# Designing a minibinder for a Mucilaginibacter anaerobic regulatory protein

Our target is an anaerobic regulatory protein from Mucilaginibacter.

Target sequence: MKTLELAIAKHPFFDDLPEEDIRSIAGQANIVNFKEGDVLFKEGDDADKFYLIIKGKVALETYTPGRGVINIQTVEDGEMLGWSWLVAPYKYRFAAKVITKTEMIVINGTQLRADCEKKPVLGYEMMKRMVRAIALRLEQTRLMLMDIYGKRYKKIDHGGYYL

Starting minibinder: SNKDEIKKLFQKIEKELAAIPKILPTKNDLEALALLSEYIYYLIKFVKKFGIDKSIEKFLDRVDKELSKRLKKEN

Predicted structure:
Amino acid sequence: MKTLELAIAKHPFFDDLPEEDIRSIAGQANIVNFKEGDVLFKEGDDADKFYLIIKGKVALETYTPGRGVINIQTVEDGEMLGWSWLVAPYKYRFAAKVITKTEMIVINGTQLRADCEKKPVLGYEMMKRMVRAIALRLEQTRLMLMDIYGKRYKKIDHGGYYL
Amino acid sequence: SNKDEIKKLFQKIEKELAAIPKILPTKNDLEALALLSEYIYYLIKFVKKFGIDKSIEKFLDRVDKELSKRLKKEN
């Protein structure tokens, strides 16, 4: 098994993916190193790449009229970004900026989309894994919010949640 | 089947979204609102692309509208 195939197989996003699918994905992927400050993509760019972090940190940023650029999420080791290749209109919705020296698996999103259309089982696997990642993030967000509001309401005394 | 497993994942997401407090948005929570809005965007796109379930789609549409209203108020 080649070094790239091993890196893909080890990445949590691809847990339990059949070896033949890993090999196919490796044929359109590369391991790439990025420096602090590199911009991977900007809001509105064509979504032609799928990024999976082996080691490092990337900020997802958006511009707001009132506050300028805000960091909405930091993605790290074992996470991924650039999901827009799978869904129309195939445009990135945030900017992505490398925070620290980051090693990534970078996959040709246009070709991967075509492969998912030819092999619907693969498309469902990709979507399922993305939805699972969202579900985990929502659970983490809920637990964090409940902890914060629990402390606030306990401190205020007499119960009841107010958002 | 794959569709059944995916429906269970969306049902879990429904549960998580219902448990998040309704009044998130202070100025300090703009990042959280933006992130939630983005997740809802992708979930709607996935449900439509893969034909998962109309009931789930309608639920996500309602959440999307509520988040959009909250983001508009924060601006």

Nothing here is measured in a lab: every structure and every outcome is a computed prediction.

## 1. L9Y + L35S

With L9Y + L35S in place, our first candidate is predicted to engage the target about as well as the starting design, which remains our template. In binder helix 1, Y9 keeps the leucine's contact with target K128 and trades V131 for R132. In helix 2, S35 leaves target Q73 and hydrogen-bonds to the backbone of I72. The binder's E31 loses its salt bridge to target R67, so gains and losses may cancel.

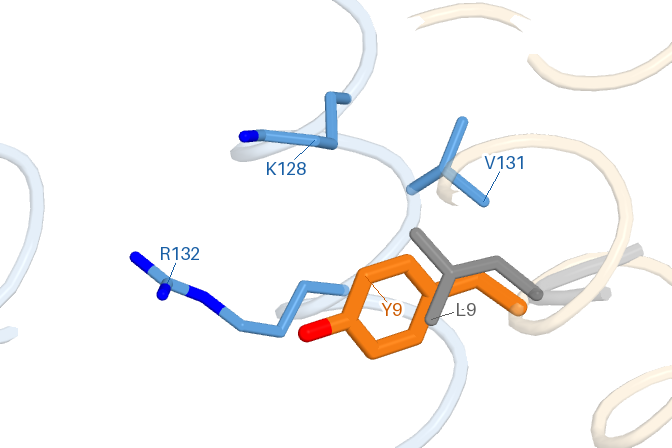
L9Y beside target K128, V131 and R132, with the old side chain gray, the new one orange and target residues blue. These views use one predicted model apiece and draw its polar contacts as dashes; the discussion ignores those that don't recur across predictions.

## 2. P21M + E38D

P21M + E38D greatly improves predicted affinity, and this candidate becomes the template. The binder's P21 touches target L163, while M21 has no lasting partner. The shorter D38 keeps both the salt bridge to target R93 and the contact with F94. Elsewhere, binder I20 reaches target T141, and Y41 hydrogen-bonds to the backbone of target A88. Perhaps removing proline lets helix 1 settle differently, but we cannot separate the two swaps.

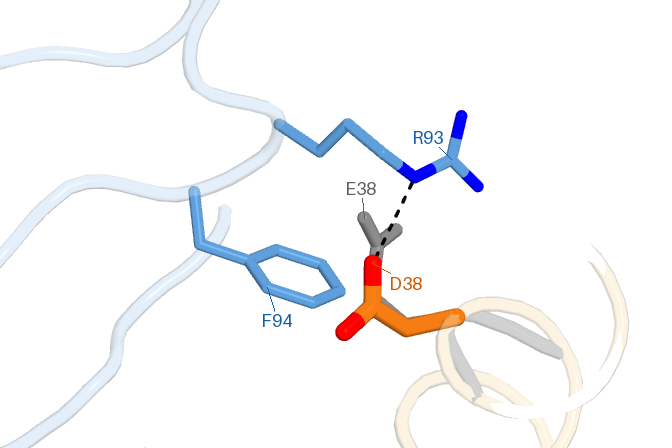
E38D with target R93 and F94.

## 3. F10L + L35F

When we introduce F10L + L35F, modelled binding weakens, so we keep the template. L10 still touches target V131, with less bulk than phenylalanine. F35 leaves target Q73 for I72 and T141, and the bridge from binder E31 to target R67 disappears. A ring may be awkward beside this strand, though the smaller residue at 10 could also be responsible.

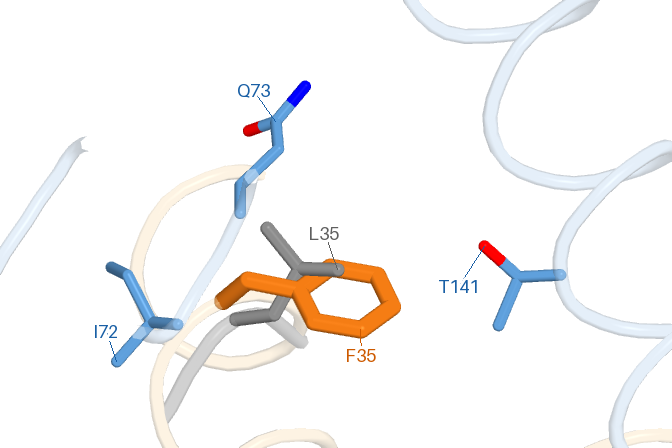
L35F with target I72, Q73 and T141.

## 4. E16F + L30E + Y39E + F50V

Carrying E16F + L30E + Y39E + F50V, the binder is expected to attach far less firmly. Look at binder Y39: it hydrogen-bonds to target Q73 and nestles among W83, I134, R137 and L138. Glutamate keeps only I134 and puts a charge in largely hydrophobic surroundings, a plausible cost. Meanwhile, F16 gives up the salt bridge to target R142, E30 trades T64 and I70 for a bridge to R67, and V50 loses Y124. We discard all four swaps.

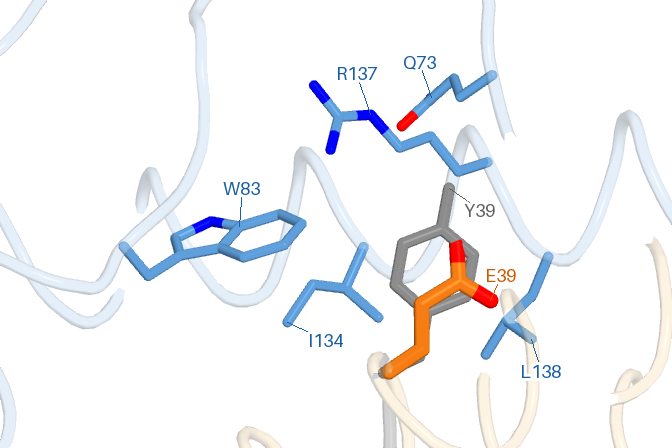
Y39E with target Q73, W83, I134, R137 and L138.

## 5. I23T + P25K + A32G + L43A

With I23T + P25K + A32G + L43A, the target is engaged less well in the prediction, and the template stays. Each swap gives up some nonpolar contact. T23 loses target M146, K25 in the binder's loop leaves Y149, G32 loses a faint touch on L145, and A43 only grazes I134. Glycine also tends to destabilize helices. Several small losses may be adding up.

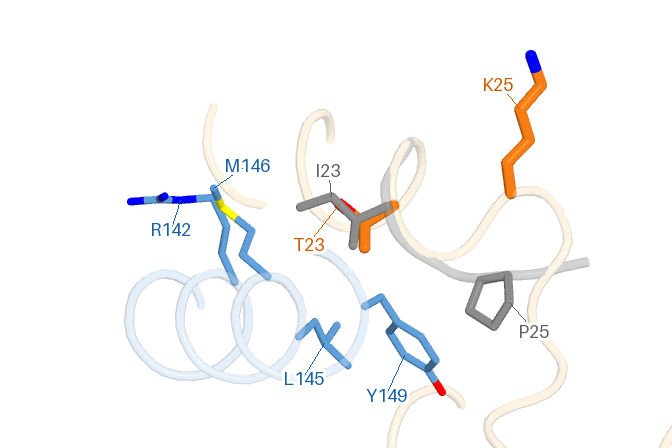
I23T and P25K with target R142, L145, M146 and Y149.

## 6. F46M + K49R

F46M + K49R leaves predicted affinity essentially as it is, so the template stands. The binder's F46 sits against a hydrophobic patch formed by target V87, M127, M130, V131 and I134. Methionine holds the middle three, and binder Y42 picks up I134. R49 touches target M127 just as lysine does. The patch seems to accept a flexible nonpolar chain in place of a ring.

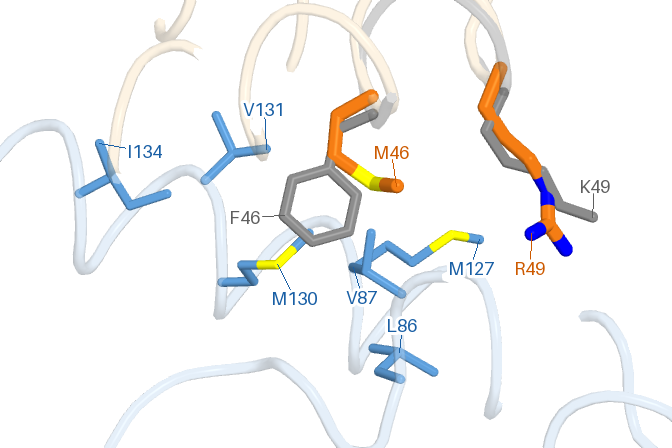
F46M and K49R with target L86, V87, M127, M130, V131 and I134.

## 7. L24N + P25Q

When L24N + P25Q goes into the binder's loop, computed binding hardly changes, and we keep the template. N24 loses the leucine's contact with target L145, but the neighboring binder T26 takes it over. Q25 retains target Y149 and adds L163. The loop apparently has more than one way to cover this surface.

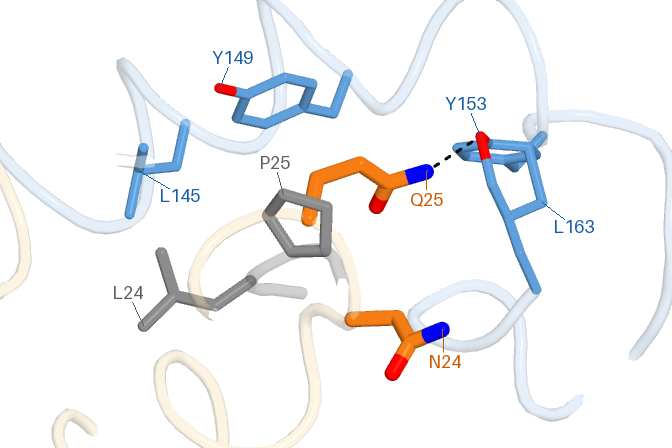
P25Q and L24N with target L145, Y149, Y153 and L163.

## 8. L9E + I13F + E16H + F46Y

Carrying L9E + I13F + E16H + F46Y, the binder is predicted to hold far less firmly, and we drop the candidate. It has no reliable placement on the target, so we can only reason from the template. There, L9 touches target V131 and R132, I13 meets A135 and L138, E16 pairs with R142, and F46 covers the hydrophobic patch. Added charge, added bulk, a lost acid or a buried hydroxyl could each contribute.

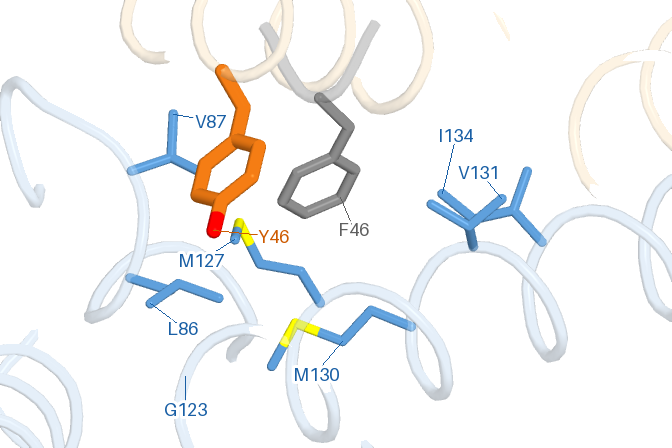
F46Y, with the variant laid onto the template's pose, beside target L86, V87, G123, M127, M130, V131 and I134.

## 9. K12W + L30Q + L36I + D38E

With K12W + L30Q + L36I + D38E, modelled engagement roughly matches the template, which we retain. W12 exchanges a salt bridge to target E139 for contact with A135, L136 and E139. Q30 moves from target T64 and I70 to R67, and I36 loses a slight touch on L138. E38 still pairs with target R93. Either acid appears workable there, which cautions us against crediting aspartate alone for candidate 2.

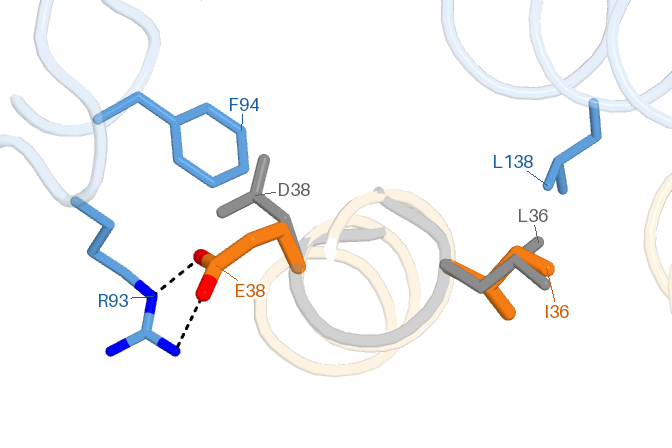
D38E and L36I with target R93, F94 and L138.

## 10. F10Y + E31Y

F10Y + E31Y sharply weakens predicted affinity, and neither swap is kept. The binder shifts on the target. Y10 leaves target V131 and hydrogen-bonds to the backbone of Y124. Y31 abandons the R67 salt bridge and I70 for Q73 and F94, while binder L30 loses target T64 and I70. The new contacts seem a poor exchange for the old seating.

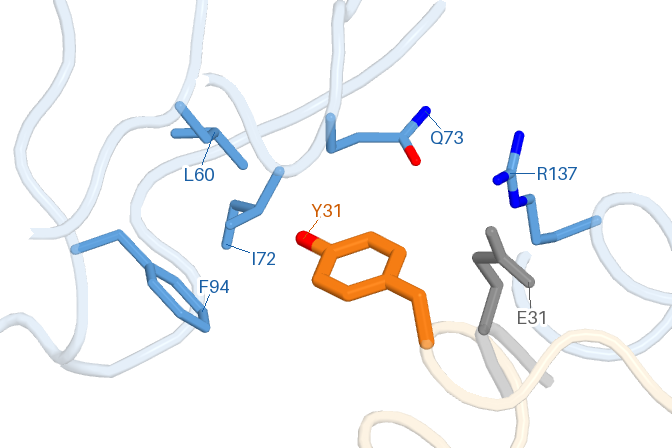
E31Y, with the old binder laid onto the new pose, beside target L60, I72, Q73, F94 and R137.

## 11. E5L + F46Y

When we introduce E5L + F46Y, binding is predicted to weaken, so the template stays. L5 cannot make glutamate's salt bridge to target K128 and finds no other regular partner. Y46 keeps most of the hydrophobic patch, exchanging target I134 for L86, but gains no hydrogen bond to the target. The missing charge pair or the unpaired hydroxyl could explain the drop.

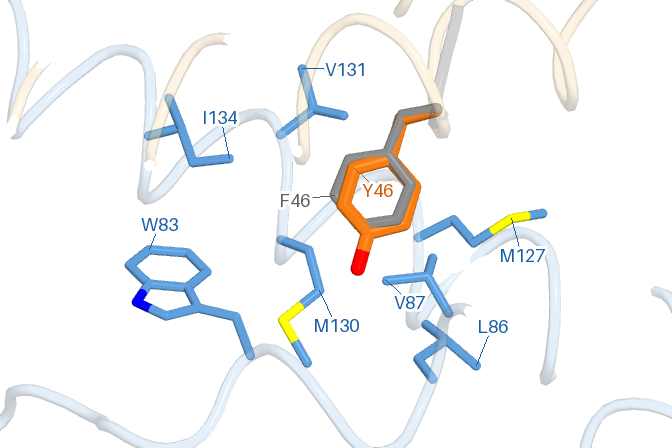
F46Y with target W83, L86, V87, M127, M130, V131 and I134.

## 12. I23W + E31Y

Carrying I23W + E31Y, the binder is expected to attach much less firmly, and we set it aside. W23 touches the same target residues as isoleucine, L145, M146 and Y149, so its bulk buys no new partner. Y31 keeps target I70 but loses the R67 bridge. Two large drops now share E31Y, which makes it a suspect, although it has company both times.

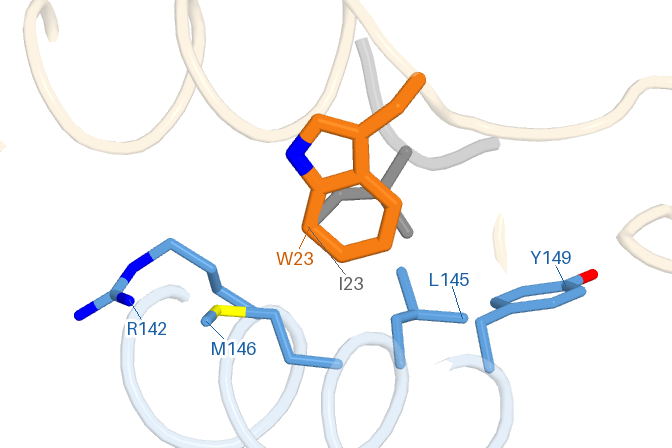
I23W with target R142, L145, M146 and Y149.

## 13. E5F + E16R + E31V + K45L

With E5F + E16R + E31V + K45L, predicted engagement is far poorer, and the template holds. R16 looks sensible, replacing a like-charge encounter with target E139 by a salt bridge. Yet the bridge to target R142 goes, as does the one from binder K12 to E139. F5 and V31 forfeit bridges to target K128 and R67, and L45 loses a hydrogen bond to the A88 backbone. So much lost polar pairing probably outweighs the gain.

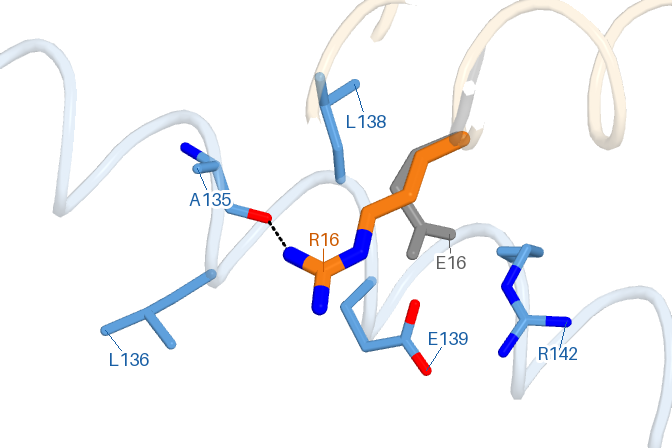
E16R with target A135, L136, L138, E139 and R142.

## 14. A18K + T26K + L35S + F50Y

A18K + T26K + L35S + F50Y improves predicted affinity, giving us a new template. Neither lysine makes a lasting target contact. S35 hydrogen-bonds to target Q73 and the I72 backbone, while binder Y39 gives up its own bond to Q73. Y50 keeps target Y124 and M127 and adds a hydrogen bond to the G123 backbone. Both new hydroxyls find partners, an attractive explanation. Still, L35S brought no net gain in candidate 1, and no swap is isolated here.

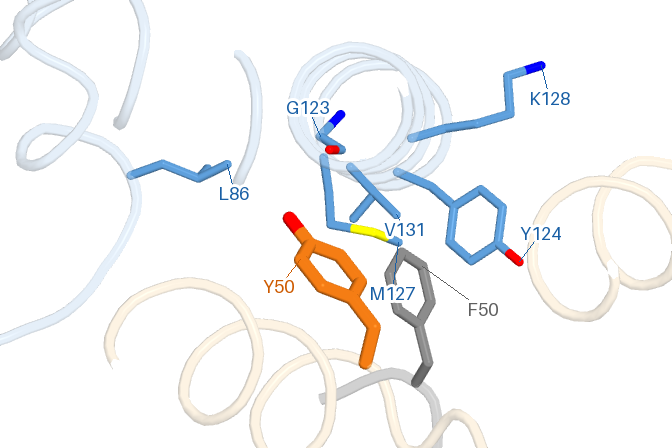
F50Y with target L86, G123, Y124, M127, K128 and V131.

## 15. N2R + I20W

When N2R + I20W enters this new template, modelled binding weakens, and we keep neither swap. R2 touches target V121 and Y124 but loses asparagine's hydrogen bonds to E125 and K128. W20 retains target L138, T141 and R142, adding L145 and a hydrogen bond to the L138 backbone. Along helix 1, binder I6 loses target V131 and K12 loses its E139 bridge. The large ring may be nudging the helix, but that is an inference.

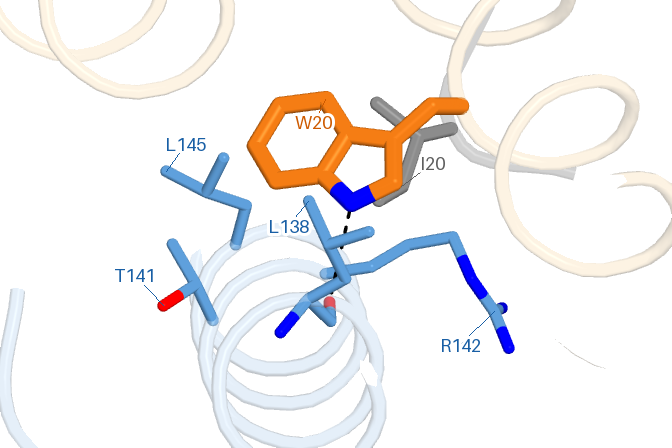
I20W with target L138, T141, R142 and L145.

## 16. F10L + D29Y + Y41S + K49W

Carrying F10L + D29Y + Y41S + K49W, the binder is predicted to attach far less firmly, so the template remains. L10 now only brushes target V131. Y29 and W49 lose hydrogen bonds to target Y149 and the L86 backbone, respectively, and neither ring finds a stable partner. S41 hydrogen-bonds to target R93 where tyrosine leans against it. Binder S35 also loses hydrogen bonds to target I72 and Q73, so the cost may be spread widely.

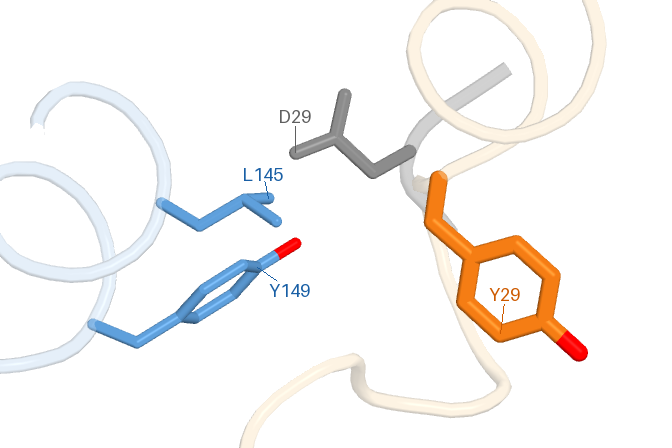
D29Y with target L145 and Y149.

## 17. D29H + E31R + D38K + Y41P

With D29H + E31R + D38K + Y41P, the target is engaged less well in the prediction, and we retain the template. Two charges reverse. R31 loses the bridge to target R67 and turns to N71 and I72. K38 finds target E43 but sits near the like-charged R93. H29 trades its bond to target Y149 for contact with M144 and L145, and P41 scarcely reaches R93. Both charge mismatch and a proline within helix 2 are plausible costs.

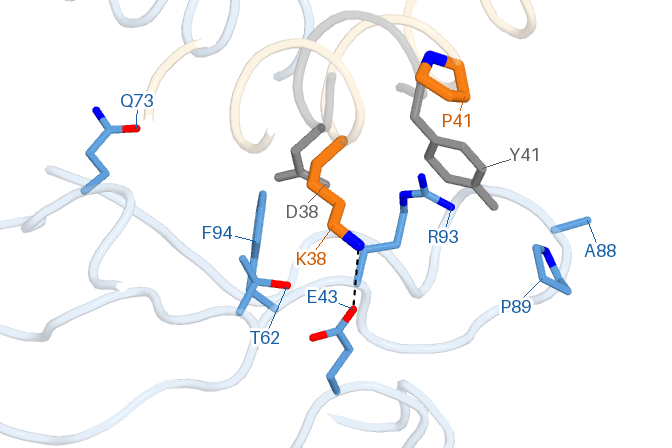
D38K and Y41P with target E43, T62, Q73, A88, P89, R93 and F94.

## 18. L9Y + K27H

L9Y + K27H leaves predicted affinity about where it is, and the template is unchanged. Y9 keeps target R132 and trades V131 for K128, while loop position 27 has no consistent target contact with either residue. As in candidate 1, tyrosine seems tolerated at 9, perhaps because it can lie along those long basic side chains.

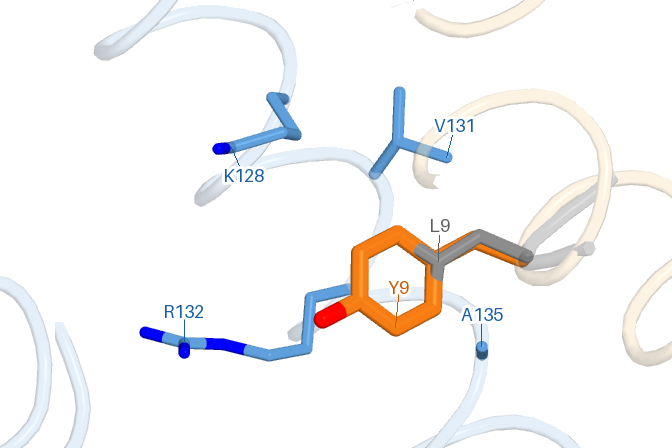
L9Y with target K128, V131, R132 and A135.

## What this target wants

Our best design is candidate 14, carrying A18K + P21M + T26K + L35S + E38D + F50Y. Its modelled interface is confident, and its predicted binding is far better than at the start.

Final sequence: SNKDEIKKLFQKIEKELKAIMKILPKKNDLEALASLSDYIYYLIKFVKKYGIDKSIEKFLDRVDKELSKRLKKEN

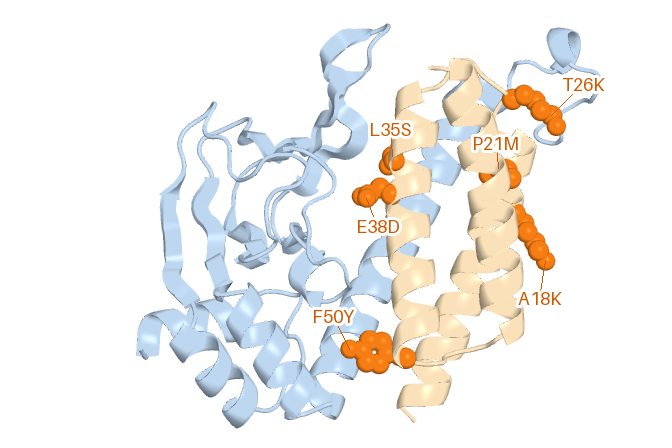
The final complex, with the target pale blue, the binder pale orange and side chains that differ from the start as orange spheres.

Because the swaps come in groups, our position-by-position lessons are inferences. The predictions favor a hydrophobic center: binder I6, F10, I13, L17, L43 and F46 against the target helix bearing M127, V131, I134 and L138. Methionine appears acceptable at 46. Binder Y39 and Y42 supply rings near target I134 and W83, respectively, while the medium-sized I20 and I23 cover the stretch from T141 to Y149.

Around that center, the predictions favor matched charges, with acids at binder 5, 16, 31 and 38 facing target K128, R142, R67 and R93. They also favor hydrogen-bonding groups with a partner in reach: binder N2 near target E125 and K128, D29 near Y149, S35 near I72 and Q73, and Y50 near G123. Binder positions 9, 12, 24 and 27 look more forgiving.

What should we avoid? Every candidate that replaces binder F10, E16 or E31 fares worse in the predictions, as do those with a charge at 39, tyrosine at 46, or tryptophan at 20 or 23. Above all, the predictions favor keeping the nonpolar center filled and its surrounding polar groups paired, rather than adding bulk.